The target is a methyltransferase family protein from Actinomycetes, possibly a single domain of it.

Target sequence: MSDTETTTTSTTDETAGPRTTRIDGSADDYLFEAELYDLLWADLNTLDLPFILTKTEEFGGPLLELACGTGRVLLPCAERVERAVGVDRSPSMLAQARATADAAGVPEDKVRLVEGDLRDFDLGERFPLIIAGGQPLFHMPTDEDWARTLDSVRRHLAPGGRFVAGVPVFQQEDFDKYDQRYLFVDEVRHPSTGQRVAIWDYSAFDFDVQSITRRRVTELLDEQGLVVQRRHDLRTNYYRFPDQIRGLFEKAGLRIEREYGGYDESPFDADSEYYIWVATPAD

Starting minibinder sequence: MTYKEGMKETVRQLAKDMLIPNGSLLSEFEGKSIEELEELVESLKEQADEAIEELLEDIDDDDFTAKEFSRRLRNIQTLAFFYKAARKALKEKQ

The two are predicted to dock like this:
């Protein structure tokens, strides 16, 4: 194994939770630049924007986005409000977001980008709308991380303001279906080479700490269907049950006024894949 | 705005974003000729535009789902990523 970590773009961001971490020695994998891998398999990031746009239209700004990253959600939402602010712990992500905004002609007084830790930041202002695309709370390992983050949210909410975000949720059926199982996800074509790419997931739950570690196995196939290259990527997230989340919000002085089970605004119920909230200061 | 209107707006934002000259430099493009990159840029643009048009049309279908949206949008995002990267590589050689 060559030590080629300089070719990987994977980052470990402790405040937003870990990003995908490569675990095999193929650091110079010509098929899978880290940005491409995150794009191809970040299916959770494609479900939320339509929903968040509807809430941005409904509630208005100025808005704040938590863990704004490269501006995937922030920049489209900023077009619908007078002013937007994004907070992220990654200077490189913020630099990319600024470059995108500049290329699109979006000035700094329209979109402000701030380096900060979600668990402890102070912008010196309050917002009628706070959003969190990309489910950054799913990366928070502990109740203390949640409590600190929700306290930061409460301190930045205007009176009557709203916090809109969500996380995946798991039921017993999901634990039975996925725990310690190697499951086929999909086969796609590599857009530039036309080669077949097979995607598999192996998931392991740790029920004591309420974590899920997903090992994604990506295989490049030749024309005969033989595996010519294989990449393993590891991601750990931390799940909570809805009652635990409601308790954390209550302790933080936030009242959940709406619950959804899907980004299509379906009601939250026992079969829902997500727990999505609209919350407001309790007082 | 309805959720389906939010979907269409998301696709339109992706179409606009695709034109922003912020592509990544990819090692897989370093050895390609100007002619190869020109062909790749054109092919990726055509594929992305067709996928965008088809998705915008299909969103209004009664049986269209959020899961289908996610899968189709992800495919377009991938095409856009490579289109931007190919365009960047072509510009660096000119």

All structures and outcomes described here are computed predictions, and none has been measured in an experiment.

## Variant 1: position 73

With the starting design as the template, what does the substitution L73→R do in the binder's third helix?

Result: Predicted binding is much weaker, and the template is unchanged. Binder L73 rests against target T46. The arginine forms a hydrogen bond to the backbone of T46, but it also brings its positive charge close to target R72. Repulsion and the loss of nonpolar contact probably outweigh the new bond.

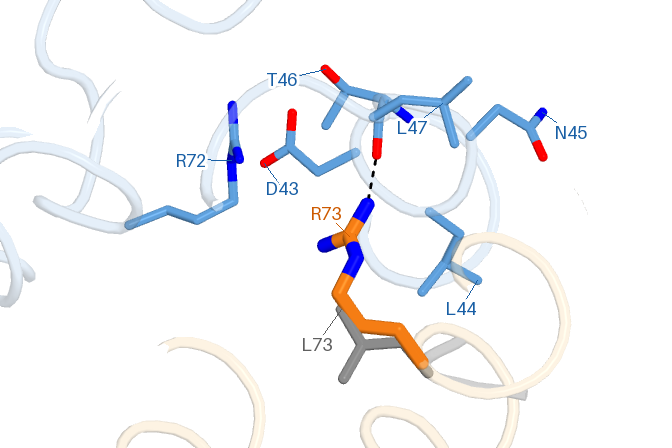
Binder L73→R is shown with the old side chain in gray, the new one in orange and target residues, including T46, L47 and R72, in blue. These views use one predicted model apiece and draw its polar contacts as dashes; only those that persist from model to model count as bonds in the text.

## Variant 2: position 3

How does Y3→W, near the start of the first helix, compare with the template?

Result: The calculation disfavors it. Binder Y3 lies against target P50, F51, Y263 and D264. Tryptophan keeps most of this and adds a hydrogen bond to the Y263 backbone, but it loses F51. Elsewhere, binder I20 gains contact with target A103 and A104, while binder L73 leaves target T46. The larger ring may fit this site less well than tyrosine does.

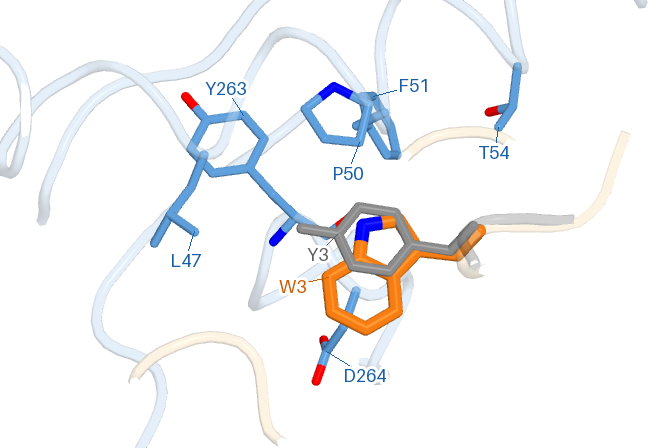
Binder Y3→W is shown with target P50, F51, Y263 and D264.

## Variant 3: position 26

What happens when L26→D puts an acid in the loop after the first helix?

Result: The predicted effect is negative. Binder L26 leans on target E33, whereas the aspartate finds no lasting partner, and the hydrogen bond from binder E28 to target S192 disappears too. A short, negative side chain is probably a poor neighbor for a glutamate.

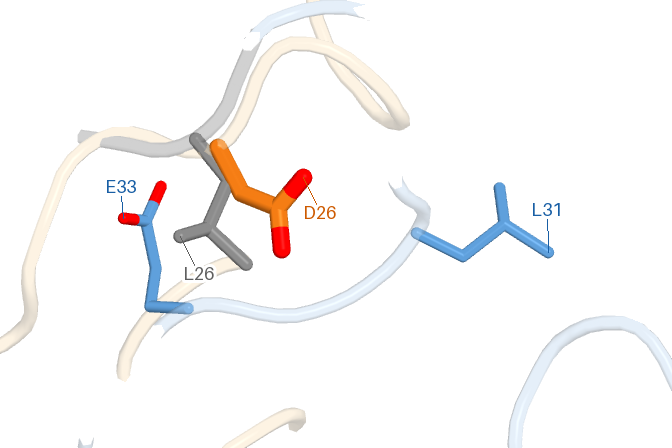
Binder L26→D appears beside target L31 and E33.

## Variant 4: position 7

What follows from M7→I, which exchanges one nonpolar side chain for another in the first helix?

Result: This variant is strongly disfavored by the calculation. Both side chains touch target P50, so the differences lie around them. Binder M1 and E9 lose target L53, and binder Y3 loses target F51. New contacts, from binder P21 to target A103 and a salt bridge from binder R74 to target D186, do not compensate. Isoleucine branches close to the backbone and may disturb the seating of this helix.

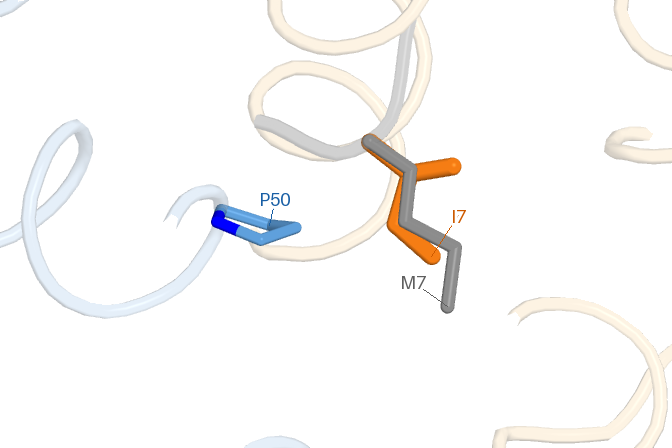
Binder M7→I is drawn next to target P50.

## Variant 5: positions 16, 71 and 78

What is the effect of K16→M + R71→I + T78→W, spread over the first and third helices?

Result: The predicted effect is large and negative. Methionine gives up the salt bridge from binder K16 to target E79, and position 71 has no stable target contact either way. Binder T78 meets target P191, while the tryptophan also reaches target L39, L40 and V188. The binder shifts, losing the contact of L26 with target E33 and those of S70 and L73 with target T46. The bulky ring may displace it, but that cannot be separated from the lost salt bridge.

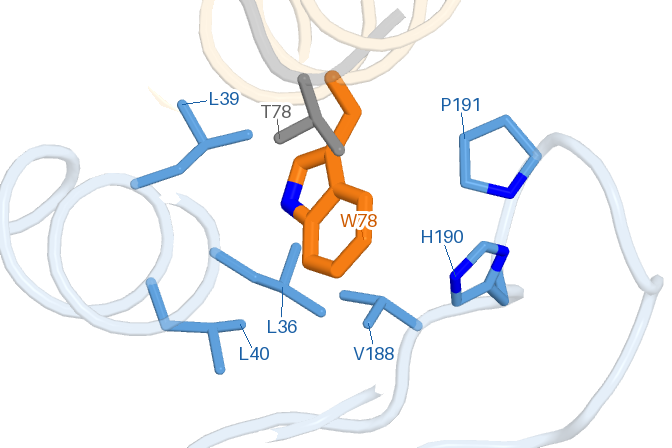
Binder T78→W is shown among target L39, L40, V188 and P191.

## Variant 6: positions 7, 81 and 89

How does the design fare with M7→Q in the first helix and F81→L + A89→V in the third?

Result: Predicted binding is far weaker. In the template, binder M7 touches target P50, binder F81 covers target E35, L36 and L39, and binder A89 has no lasting target contact. The variant cannot be placed reliably on the target, so its contacts are unknown and no single substitution can be blamed.

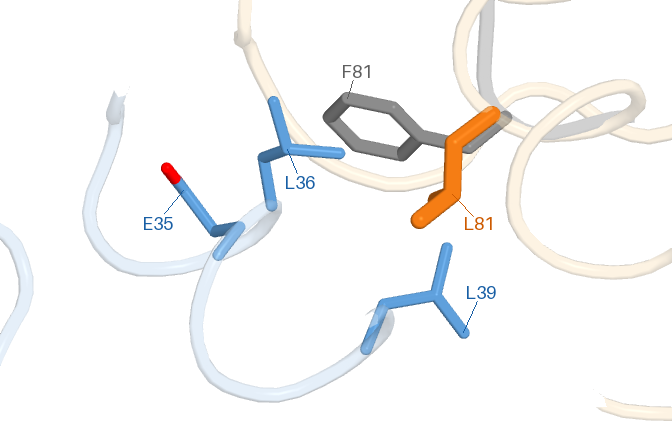
Binder F81→L is shown near target E35, L36 and L39, with the variant laid onto the template's pose.

## Variant 7: position 13

What does Q13→Y do in the first helix?

Result: Predicted binding is stronger, and this variant becomes the template. Binder Q13 touches target P76 and forms a hydrogen bond to E79. Tyrosine instead lies across target L75, P76 and E79. Its broad ring probably suits this partly nonpolar surface. Binder E9 also no longer sits close to the like charge of target E79, which may help. The gain comes even though E9 loses target L53 and binder N22 loses its hydrogen bond to target T100.

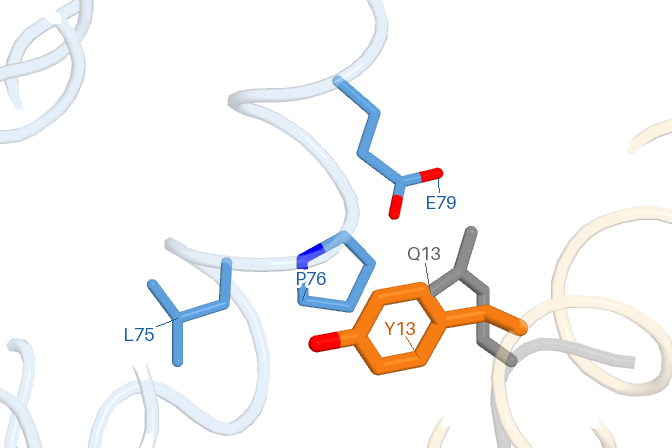
Binder Q13→Y is drawn with target L75, P76 and E79.

## Variant 8: position 28

How does the template, now carrying Y13, respond to E28→W in the loop?

Result: The calculation heavily disfavors the substitution. Binder E28 forms a hydrogen bond to target S192, which tryptophan trades for contact with target E33, L36 and H190. Binder F82 also loses S192, although binder K67 gains a salt bridge to target E273. The interactions around S192 seem to be worth more than the surface a large ring can cover.

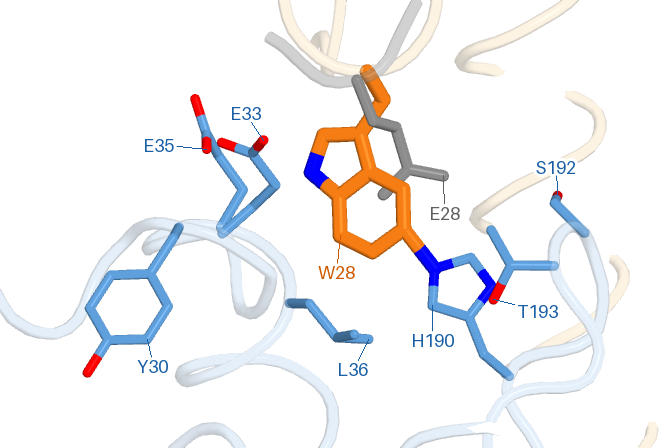
Binder E28→W appears among target E33, L36, H190 and S192.

## Variant 9: positions 7, 26 and 74

What comes of M7→V + L26→F + R74→N?

Result: The predicted effect is strongly negative. In the template, binder M7 meets target P50, binder L26 only grazes target E33, and binder R74 brushes the target from L40 to D43. No dependable placement emerges for the variant, so new contacts cannot explain the outcome. Valine branches like the isoleucine tried earlier, which makes position 7 a suspect, though an unproven one.

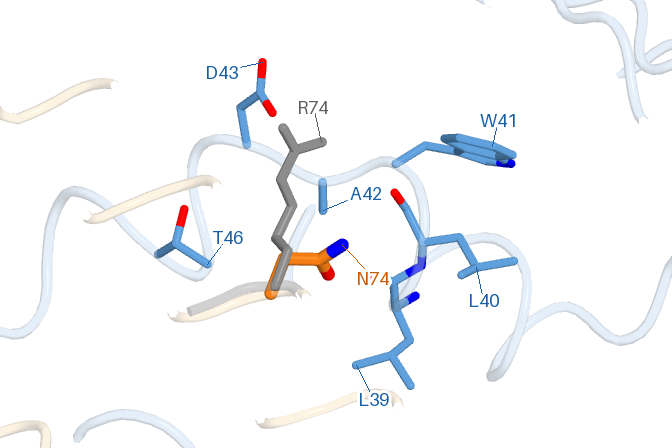
Binder R74→N is shown near target L40, W41, A42 and D43, with the variant laid onto the template's pose.

## Variant 10: positions 13, 28 and 82

How does Y13→R + E28→Q + F82→I compare with the template?

Result: Predicted binding is weaker. Arginine at binder position 13 keeps target P76 and E79 and forms a salt bridge with the latter, but loses L75. Binder Q28 preserves the hydrogen bond to target S192. In the third helix, binder F82 spans target L36, H190, P191 and S192, whereas isoleucine reaches only L36 and P191. Losing either aromatic ring could account for the decline.

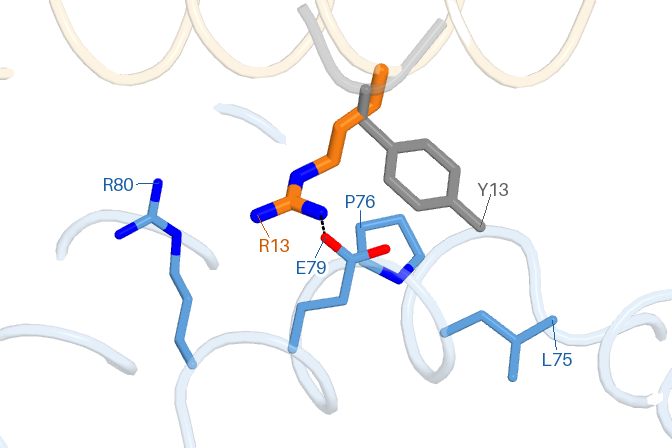
Binder Y13→R is drawn with target L75, P76, E79 and R80.

## Variant 11: position 20

What does I20→L change in the loop after the first helix?

Result: The predicted effect is positive, and L20 joins Y13 in the template. Both side chains sit against target A103 and A104, but with leucine, binder N22 regains its hydrogen bond to target T100. Moving the branch point away from the backbone may let the loop settle better against this target helix.

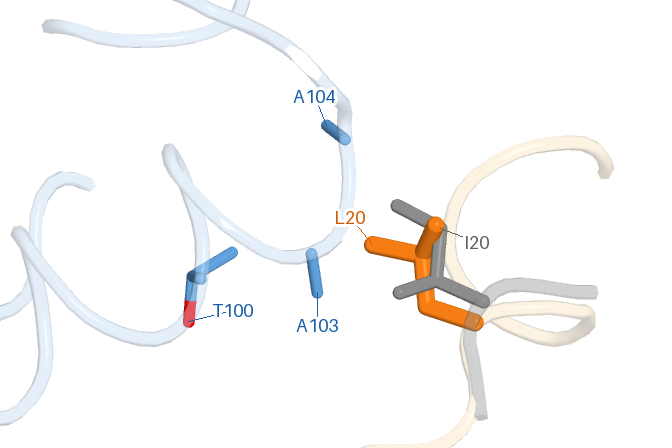
Binder I20→L is shown beside target T100, A103 and A104.

## Variant 12: position 81

What happens when F81→V shrinks a side chain in the third helix?

Result: Predicted binding is about the same, and the template keeps F81. The phenylalanine touches target E35 and L39, while valine touches only L39. Meanwhile, binder L40 and L44 gain contact with target S192 and P191, respectively, which may offset the loss. The ring appears dispensable here.

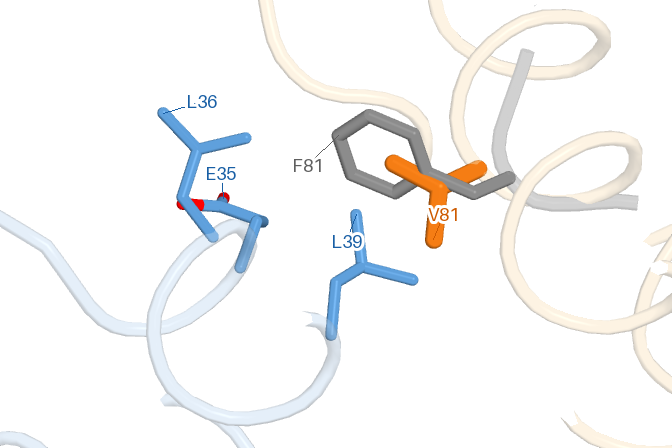
Binder F81→V appears with target E35, L36 and L39.

## Variant 13: position 44

What is the effect of L44→F in the binder's second helix?

Result: The predicted effect is roughly neutral, and the substitution is not kept. Neither side chain has a lasting contact with the target, which probably explains why the exchange matters little.

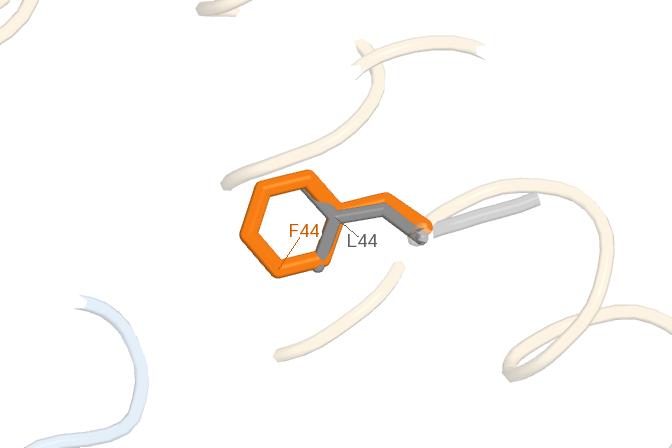
Binder L44→F is shown with no target residue near enough to be drawn.

## Variant 14: positions 40, 71 and 73

How does the design fare with L40→Y + R71→K + L73→Y, in the second and third helices?

Result: The calculation favors this variant, and all three substitutions enter the template. Binder L40 has no stable target contact, while tyrosine there just grazes target S192. Position 71 remains without a steady partner. At position 73, contact moves from target T46 to L47, perhaps because an uncharged ring suits that leucine.

Elsewhere, binder M1, T10 and A66 gain contact with target R80, P50 and D264, respectively, while binder Y3 loses a hydrogen bond to the backbone of target L47. The benefit may come from this wider adjustment, and it cannot be assigned to any one substitution.

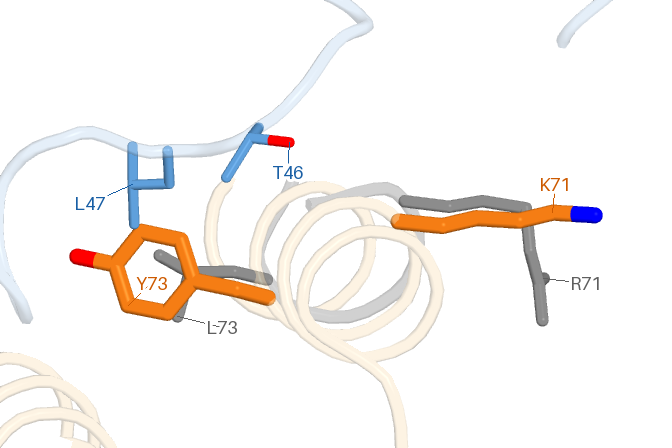
Binder L73→Y + R71→K is drawn with target T46 and L47.

## Variant 15: position 6

What does G6→A do by adding a methyl group to the first helix?

Result: Predicted binding is essentially unchanged, and the template keeps G6. The glycine skims target P50, L53 and T54. Alanine makes firmer contact with P50, but binder Y3 loses target F51, so gain and loss may cancel.

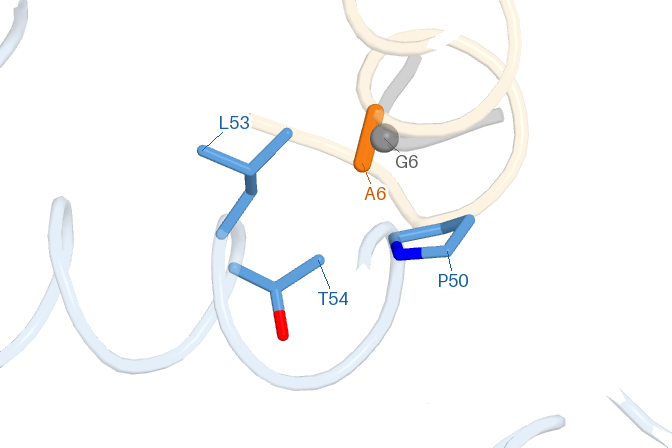
Binder G6→A is shown near target P50, L53 and T54.

## The final design

The best design overall is variant 14, which carries Q13→Y + I20→L + L40→Y + R71→K + L73→Y. Its predicted binding is much stronger than that of the starting design, and its interface is modelled with confidence.

Final sequence: MTYKEGMKETVRYLAKDMLLPNGSLLSEFEGKSIEELEEYVESLKEQADEAIEELLEDIDDDDFTAKEFSKRYRNIQTLAFFYKAARKALKEKQ

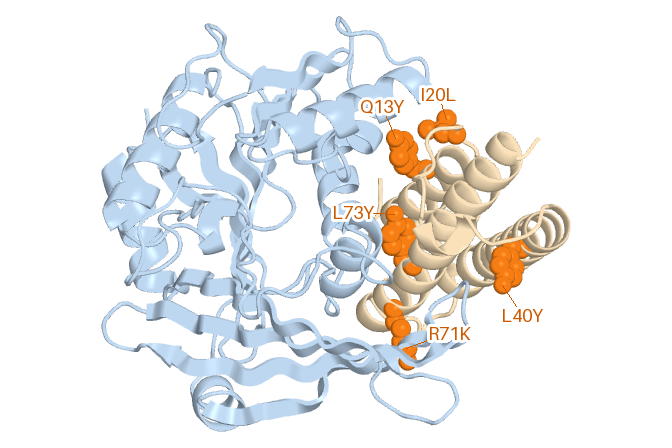
The whole final complex is shown with the target in pale blue, the binder in pale orange and the side chains that differ from the start as orange spheres.

## What does this target want from a binder?

Along the first helix, the predictions favor tyrosine at binder position 3, against target P50, F51, Y263 and D264, and a flexible methionine at 7, against P50. They also favor tyrosine at 13, across target L75, P76 and E79. Binder M1 and T10 extend this surface, and binder E9 and K16 form salt bridges with target R80 and E79, though none of these is tested alone.

In the loop, the predictions favor leucine at 20 against target A103 and A104, leucine over aspartate at 26 beside target E33, and a side chain at 28 that can form a hydrogen bond to target S192.

On the third helix, the favored design has an uncharged residue at 73 near target T46 and L47, threonine at 78 against target P191, and phenylalanine at 82 across target L36 and H190 to S192. The evidence for Y73, T78 and F82, like that for Y40 and K71, comes only from combined substitutions. Binder position 81 tolerates valine, just as 6 tolerates alanine and 44 phenylalanine.

The predictions disfavor placing a charge beside a like one, as at binder positions 26 and 73. They also disfavor every variant that replaces M7 or puts tryptophan at 3, 28 or 78. Extra bulk seems worthwhile only where it leaves the main neighboring interactions in place.